Changes to a helical minibinder against a winged helix-turn-helix regulator

The target is a winged helix-turn-helix transcriptional regulator from Actinomycetes, possibly a single domain of the full protein.

Target sequence: MGALDWQIQSAALSALHRALRVIWELQQEPAGFRELRRRADAMSSSVLTDRLRELTEAGIVATDADGVYHLTELGNALRPSLEPLRVWAERWSTELSARQGDDDS

Starting binder sequence: SLEALFLFLLDISFFFDPEALKRKDRIYERLERKGVSPVEYAERVIPGLAERRRRNGHLTPEEAMDIMERAADRLIAAA

The two are predicted to dock like this:
């Protein structure tokens, strides 16, 4: 039971990281496939292809007539939408630590 | 699980820290080259993160990154 759920969770975490890396790269500058491969050299061609397809289907990424990928308006809105979550996560980590035991004081 | 949520939120934090984002990307590259699956890696990392948090009462993103890199080093050395 838990092993299958664990496989799904582990795979989802890896895929999330890869998608965020692609979004981050396109946030810096639009790029074609070969340039993205060069900038994100840790991704194989198949991994990058899958991430780009998924992000395009989700409306986060688009390609122009020259095959250059860029973030859509929705895609560009993602970073400011994530920033409050990052702040919340830091607060949650701090508060969870205080609740679980004595702090250093 | 609580630790899976923590790892998700760490990725959100790393998105705003390009050096951390790139460091984690390099970990996955090293694991892929050695054929270490995401499941095998997570099985090594998550207990270590949970133990550190329980013992120290907190866990910073830098400490989490160091644990993740050490786990990768051990798995690669064993492969």
């Amino acid at each position: 039971m838990g092993a299958l759920d664990w496989q799904i969770q582990s795979a989802a975490l890896s895929a999330l990281h890869r998608a965020l890396r692609v979004i981050w790269e396109l946030q810096q500058e639009p790029a074609g496939f070969r340039e993205l491969r060069r900038r994100a050299d840790a991704m194989s061609s198949s991994v990058l292809t899958d991430r780009l397809r998924e992000l395009t289907e989700a409306g986060i990424v688009a390609t122009d007539a020259d095959g250059v990928y860029h973030l859509t308006e929705l895609g560009n809105a993602l970073r400011p939408s994530l920033e409050p979550l990052r702040v919340w996560a830091e607060r949650w980590s701090t508060e969870l630590s205080a609740r679980q035991g004595d702090d250093d004081s | 699980s609580l630790e899976a949520l923590f790892l998700f939120l760490l990725d959100i934090s790393f998105f705003f820290d390009p050096e951390a984002l790139k460091r984690k990307d390099r970990i996955y590259e090293r694991l892929e080259r050695k054929g270490v699956s995401p499941v095998e890696y997570a099985e090594r990392v998550i207990p270590g993160l949970a133990e550190r948090r329980r013992r120290n009462g907190h866990l910073t993103p830098e400490e989490a990154m160091d644990i993740m890199e050490r786990a990768a080093d051990r798995l690669i050395a064993a492969a």

The site is mostly helical. Target L13, L16, L20, W24, L82, L85 and W92 form a hydrophobic surface, bordered by H17 and by arginines including R18, R21 and R86. The 79-residue binder lays helix 1 along this surface, helix 2 beside target H17, R18 and R21, and helix 3 against target W6.

All structures here are computer models, and effects on binding are predicted from them, not measured. Every change is in the binder, and each mutant is built on and compared with the baseline, the best design so far.

Mutant 1. D11Q and K22R reduce predicted binding. In the baseline, D11 on helix 1 grazes target L13, L16, H17 and L20, while K22 on helix 2 rests on target W24. The mutant cannot be placed reliably, so it is unclear whether the lost negative charge or the bulkier positive group is responsible. The starting design remains the baseline.

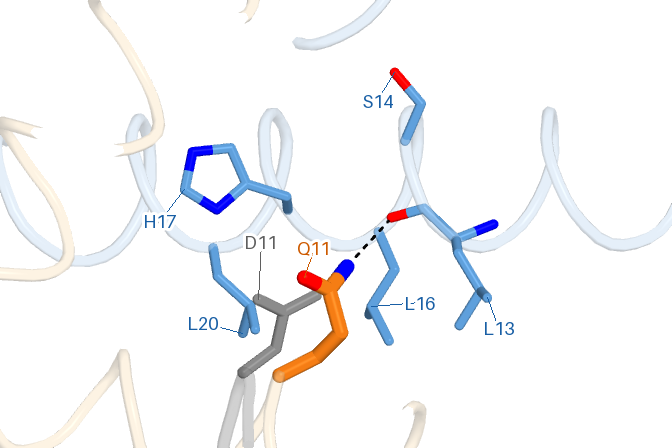
D11Q is shown near target L13, L16, H17 and L20, with the old side chain gray, the new one orange and target residues blue. These views use one predicted model apiece and draw its polar contacts as dashes; the description keeps to bonds found in a majority of the models.

Mutant 2. With F15L and L59K, predicted binding is greatly reduced. F15 on helix 1 sits among target L20, I23, W24, R79 and L82, whereas the binder's loop residue L59 only brushes target S93 and S97. The new contacts are uncertain, but leucine may be too small to fill the ring's place.

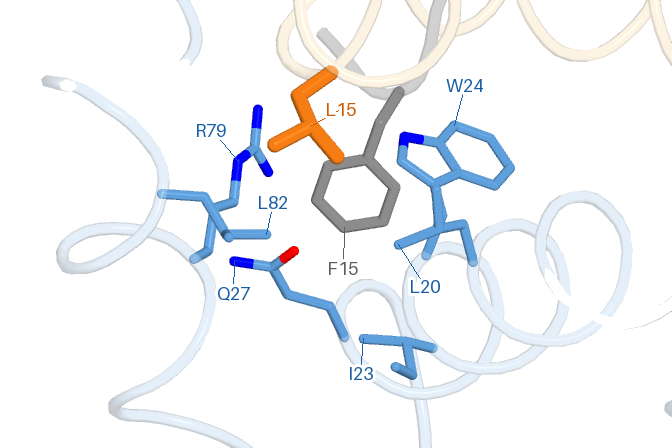
F15L is shown among target L20, I23, W24, R79 and L82.

Mutant 3. L2I, D11P and K24L together reduce predicted binding. Binder L2 normally leans on target W92, and binder K24 on target H17. No dependable arrangement emerges for the mutant. Proline lacks a backbone amide hydrogen and could disrupt helix 1, though its effect is not isolated.

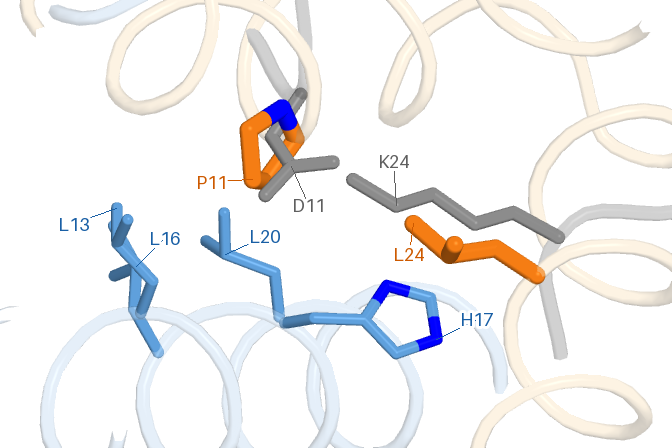
D11P and K24L appear with target L13, L16, H17 and L20.

Mutant 4. F16Y, Y28F and H58P sharply reduce predicted binding, leaving the complex poorly defined. Binder F16 lies against target R79, L82, E83 and R86, binder Y28 meets target S14 and H17, and binder H58 skims target S97. Adding a hydroxyl to one ring, removing it from another or stiffening the loop could each contribute.

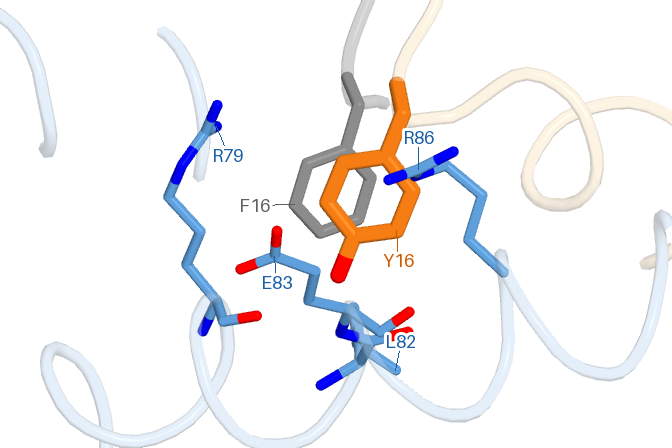
F16Y, laid onto the baseline pose, appears with target R79, L82, E83 and R86.

Mutant 5. For F16Q with I46F, predicted binding is strongly reduced. Glutamine replaces the ring that covers target L82 and its charged neighbours, and phenylalanine enlarges a helix 3 contact with target W6. Lost hydrophobic cover and crowding are both plausible, with no trustworthy model to separate them.

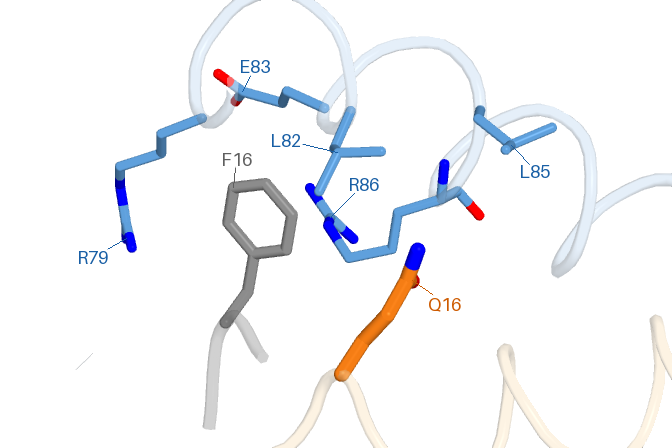
F16Q is overlaid on the baseline pose beside target R79, L82, E83 and R86.

Mutant 6. F8M, S13T and E32Q bring a large reduction in predicted binding. Beforehand, binder F8 contacts target L16, binder S13 just reaches target R86, and binder E32 forms a salt bridge with target R18. The mutant's placement is unresolved, but losing the aromatic ring or the charge pair may be costly.

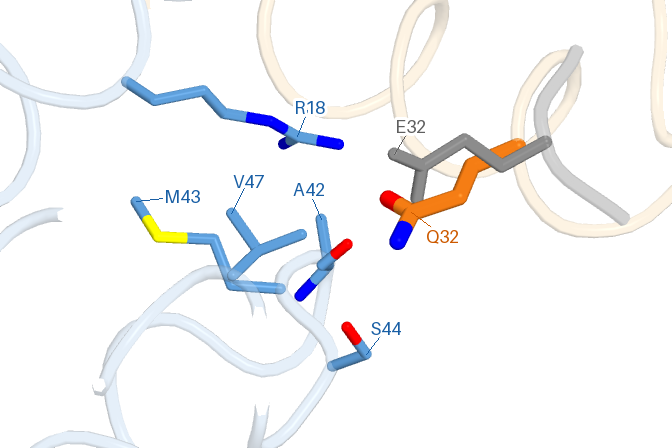
E32Q is superimposed on the baseline pose near target R18, A42 and M43.

Mutant 7. After F16D, Y28E and P38Y, predicted binding is severely reduced. Two aromatic interface residues become acids, and a large ring replaces the helix 3 proline against target S10. No clear binding mode results. Despite the nearby target arginines, aspartate is probably a poor substitute for the broad nonpolar face of binder F16.

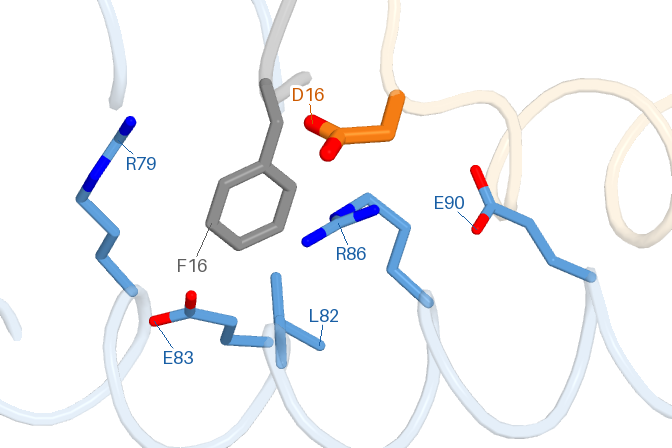
F16D, placed on the baseline pose, is shown with target R79, L82, E83 and R86.

Mutant 8. Combining A4P with I12L reduces predicted binding. On helix 1, A4 lightly touches target Q9 and L13, and I12 fits against target L82 and R86. The new geometry is uncertain; proline may distort the helix, or leucine's different branching may fit less well. The baseline is still the starting design.

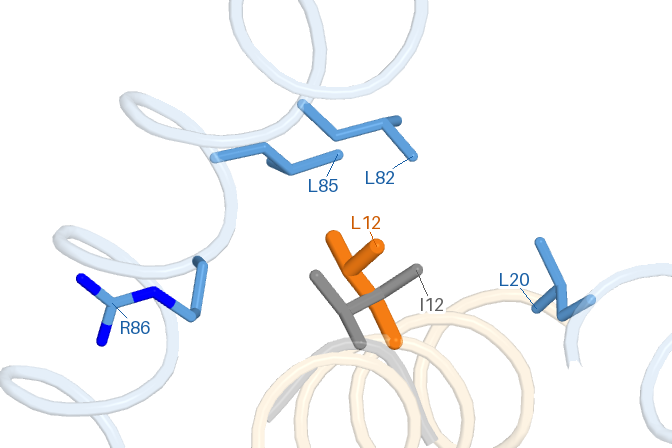
I12L is shown beside target L20, L82, L85 and R86.

Mutant 9. A20M and E29T improve predicted binding. Both lie on helix 2, where position 20 has no consistent target contact before or after. Binder E29 rests on target A42, while its replacement only grazes target R18 and D41. These contacts do not explain the gain, although removing an acid near target D41 might ease repulsion. Both changes enter the baseline.

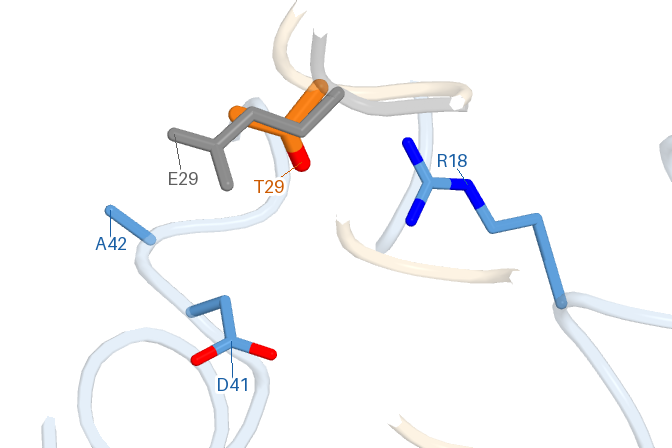
E29T appears with target R18, D41 and A42.

Mutant 10. With L21I and D25E, predicted binding is greatly reduced. Binder L21 lies against target H17, R21 and W24. Binder D25 hydrogen-bonds to target H17 and forms salt bridges with R18 and R21, though it also sits near the like-charged target D41. The mutant has no reliable placement. Since both changes keep their chemical class, shape or reach seems to matter here.

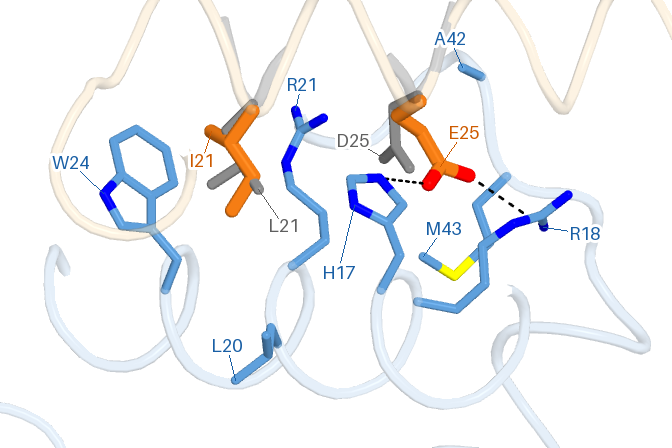
D25E and L21I are shown with target H17, R18, R21 and W24.

Mutant 11. P18G together with K24G gives improved predicted binding. These helix 2 positions previously press on target W24 and H17 respectively, and the glycines hardly touch them. Meanwhile, binder L21 gains contact with target L20, so trimming the side chains may let the helix settle differently. Both changes are carried forward.

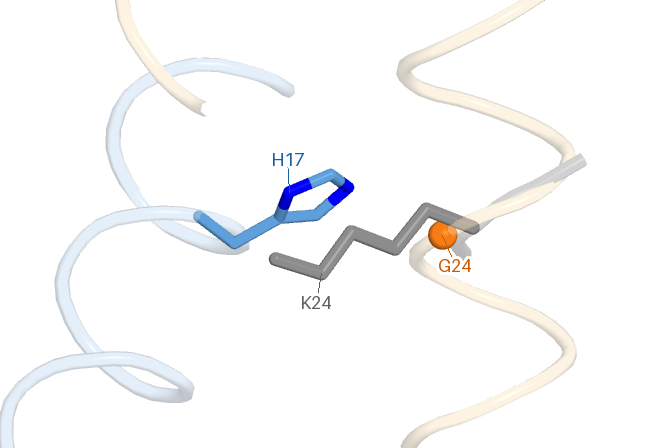
K24G is shown next to target H17.

Mutant 12. L7H, D11G and L21Y strongly reduce predicted binding. In the current baseline, binder L7 contacts target L13, binder D11 hydrogen-bonds to target H17, and binder L21 nestles among target H17, L20, R21 and W24. The new interface is undetermined, but histidine adds polarity, glycine cannot make a side-chain hydrogen bond, and tyrosine may be too bulky.

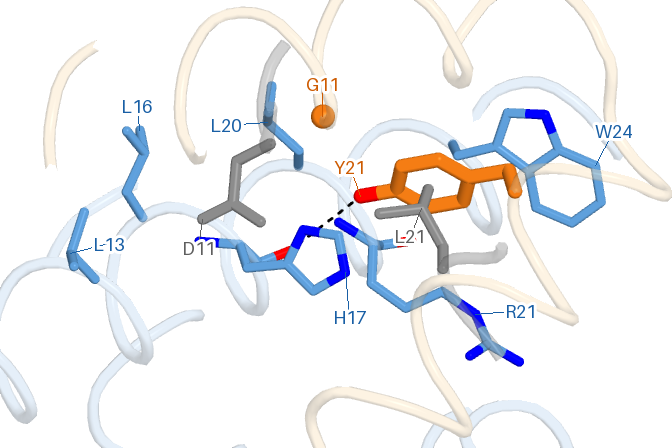
L21Y and D11G appear with target H17, L20, R21 and W24.

Mutant 13. Pairing L9I with D25R leaves predicted binding much reduced. L9 on helix 1 fits against target L85, A89 and W92, while binder D25 pairs with target R18 and R21. Repulsion between the new arginine and those two is a likely cause, though no credible complex confirms it and isoleucine may also contribute.

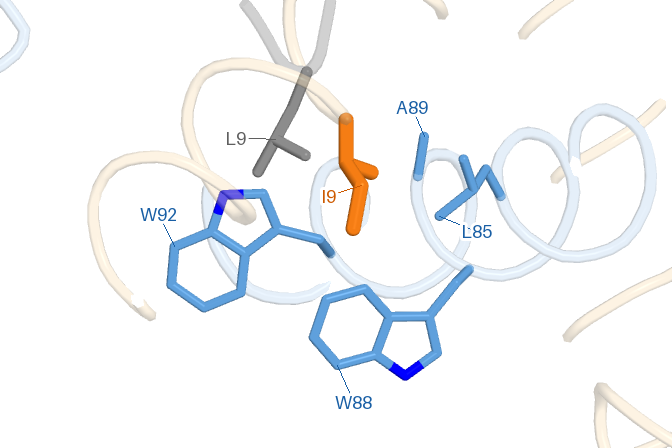
L9I is shown among target L85, W88, A89 and W92.

Mutant 14. With F15Y and G57L, predicted binding is essentially unchanged. Tyrosine keeps the contacts of binder F15 and adds a hydrogen bond to target Q27, while loop position 57 stays at the fringe near target S97. The new bond may only repay the cost of taking the hydroxyl out of water. Neither change is kept.

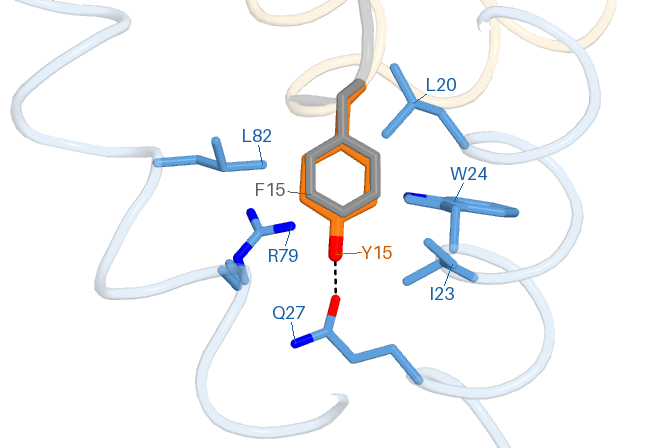
F15Y appears with target L20, I23, W24, Q27, R79 and L82.

Mutant 15. R26V, Y28V and R54K sharply reduce predicted binding. Binder R26 and R54 make only glancing contact with target A42 and D104 respectively, whereas binder Y28 lies on target S14 and H17. The mutant's position is uncertain. Losing the ring may matter, as may placing two valines, which are poor helix formers, in helix 2.

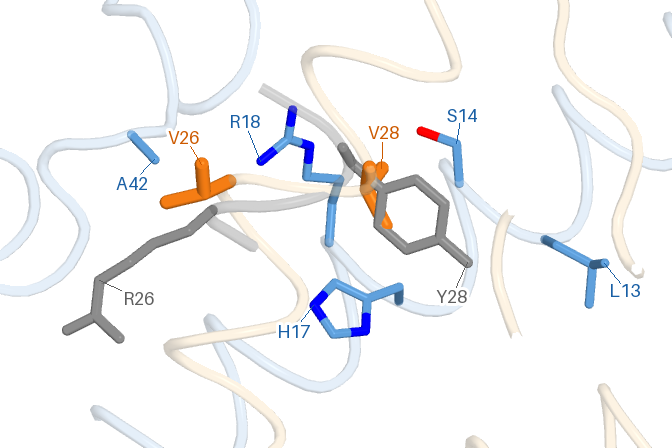
Y28V and R26V are shown near target S14, H17, R18 and A42.

Mutant 16. For L21F with D25E, predicted binding is heavily reduced, and no convincing complex emerges. The changes alter the residues that engage target H17, R18, L20, R21 and W24. Glutamate, shared with mutant 10, may be too long for this polar network, but binder L21 changes both times, so the cause stays open.

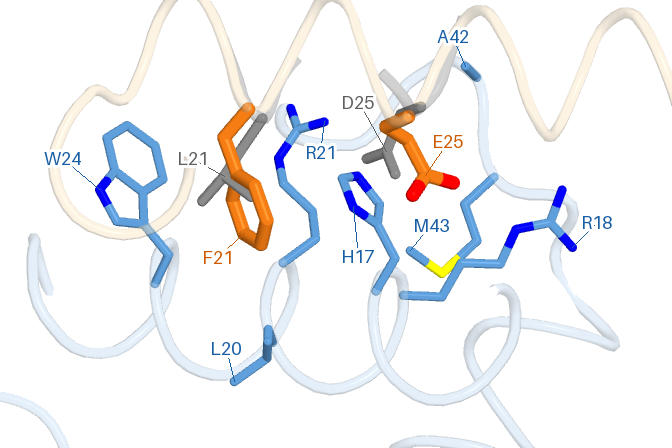
D25E and L21F appear beside target H17, R18, L20, R21 and W24.

Mutant 17. F6Q, F8Y and S13R improve predicted binding. On helix 1, F6 scarcely reaches target W92, whereas Q6 rests on target W92 and L96. Binder F8 contacts target L16 and L85; Y8 lies against target A12, L13 and L16 and hydrogen-bonds to the target Q9 backbone. Binder R13 extends across target R86, A89 and E90, where serine only brushed R86. Binder S1 also gains hydrogen bonding to target Q9, and binder I12 reaches target L85. The broader interface probably helps, though no single change can be credited. All are kept.

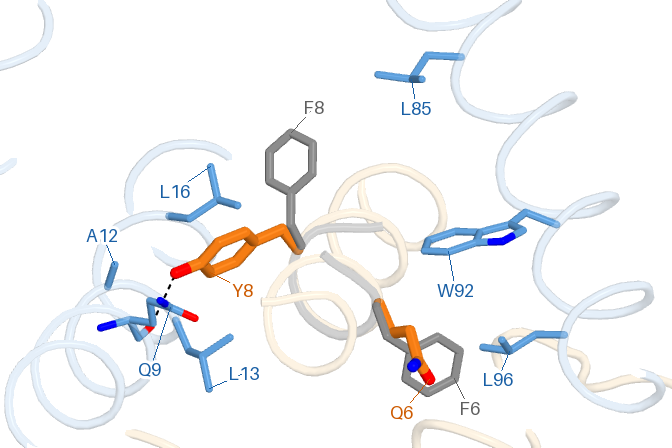
F8Y and F6Q are shown with target Q9, A12, L13, L16, W92 and L96.

Mutant 17 is the best design overall, with predicted binding greatly improved over the start. It carries F6Q, F8Y, S13R, P18G, A20M, K24G and E29T.

Final binder sequence: SLEALQLYLLDIRFFFDGEMLKRGDRIYTRLERKGVSPVEYAERVIPGLAERRRRNGHLTPEEAMDIMERAADRLIAAA

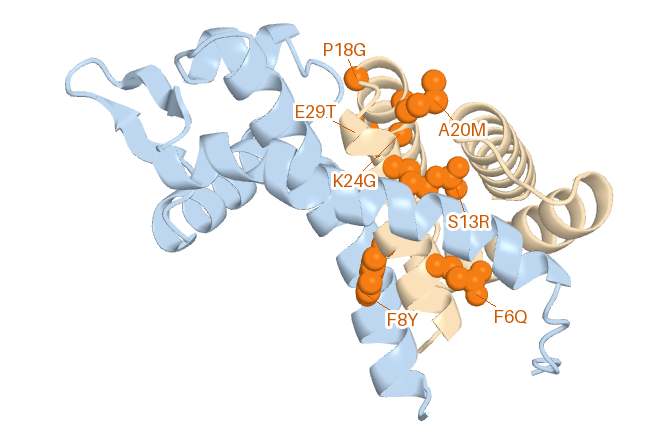
The final complex shows the target in pale blue and the binder in pale orange, with side chains that differ from the start as orange spheres.

The predictions favor a binder whose helix 1 covers the target's hydrophobic surface with aliphatic L9 and I12 and aromatic rings at positions 8, 15 and 16. Either phenylalanine or tyrosine appears acceptable at 15. At the edges, the favored combination has Q6, Y8 and R13, which offer packing surface along with polar ends.

On helix 2, the models favor L21 against target L20 and W24, Y28 against target H17, and the short acid D25 facing target R18 and R21. Binder D11 hydrogen-bonds to target H17, while binder T29 and E32 engage target R18 in the final model. Binder positions 18 and 24 tolerate glycine, and helix 3 covers target W6.

The predictions argue against prolines in helix 1, removing the interface rings, reshaping binder L21, and lengthening binder D25 or reversing its charge. Because every mutant combines changes, each of these preferences remains an inference.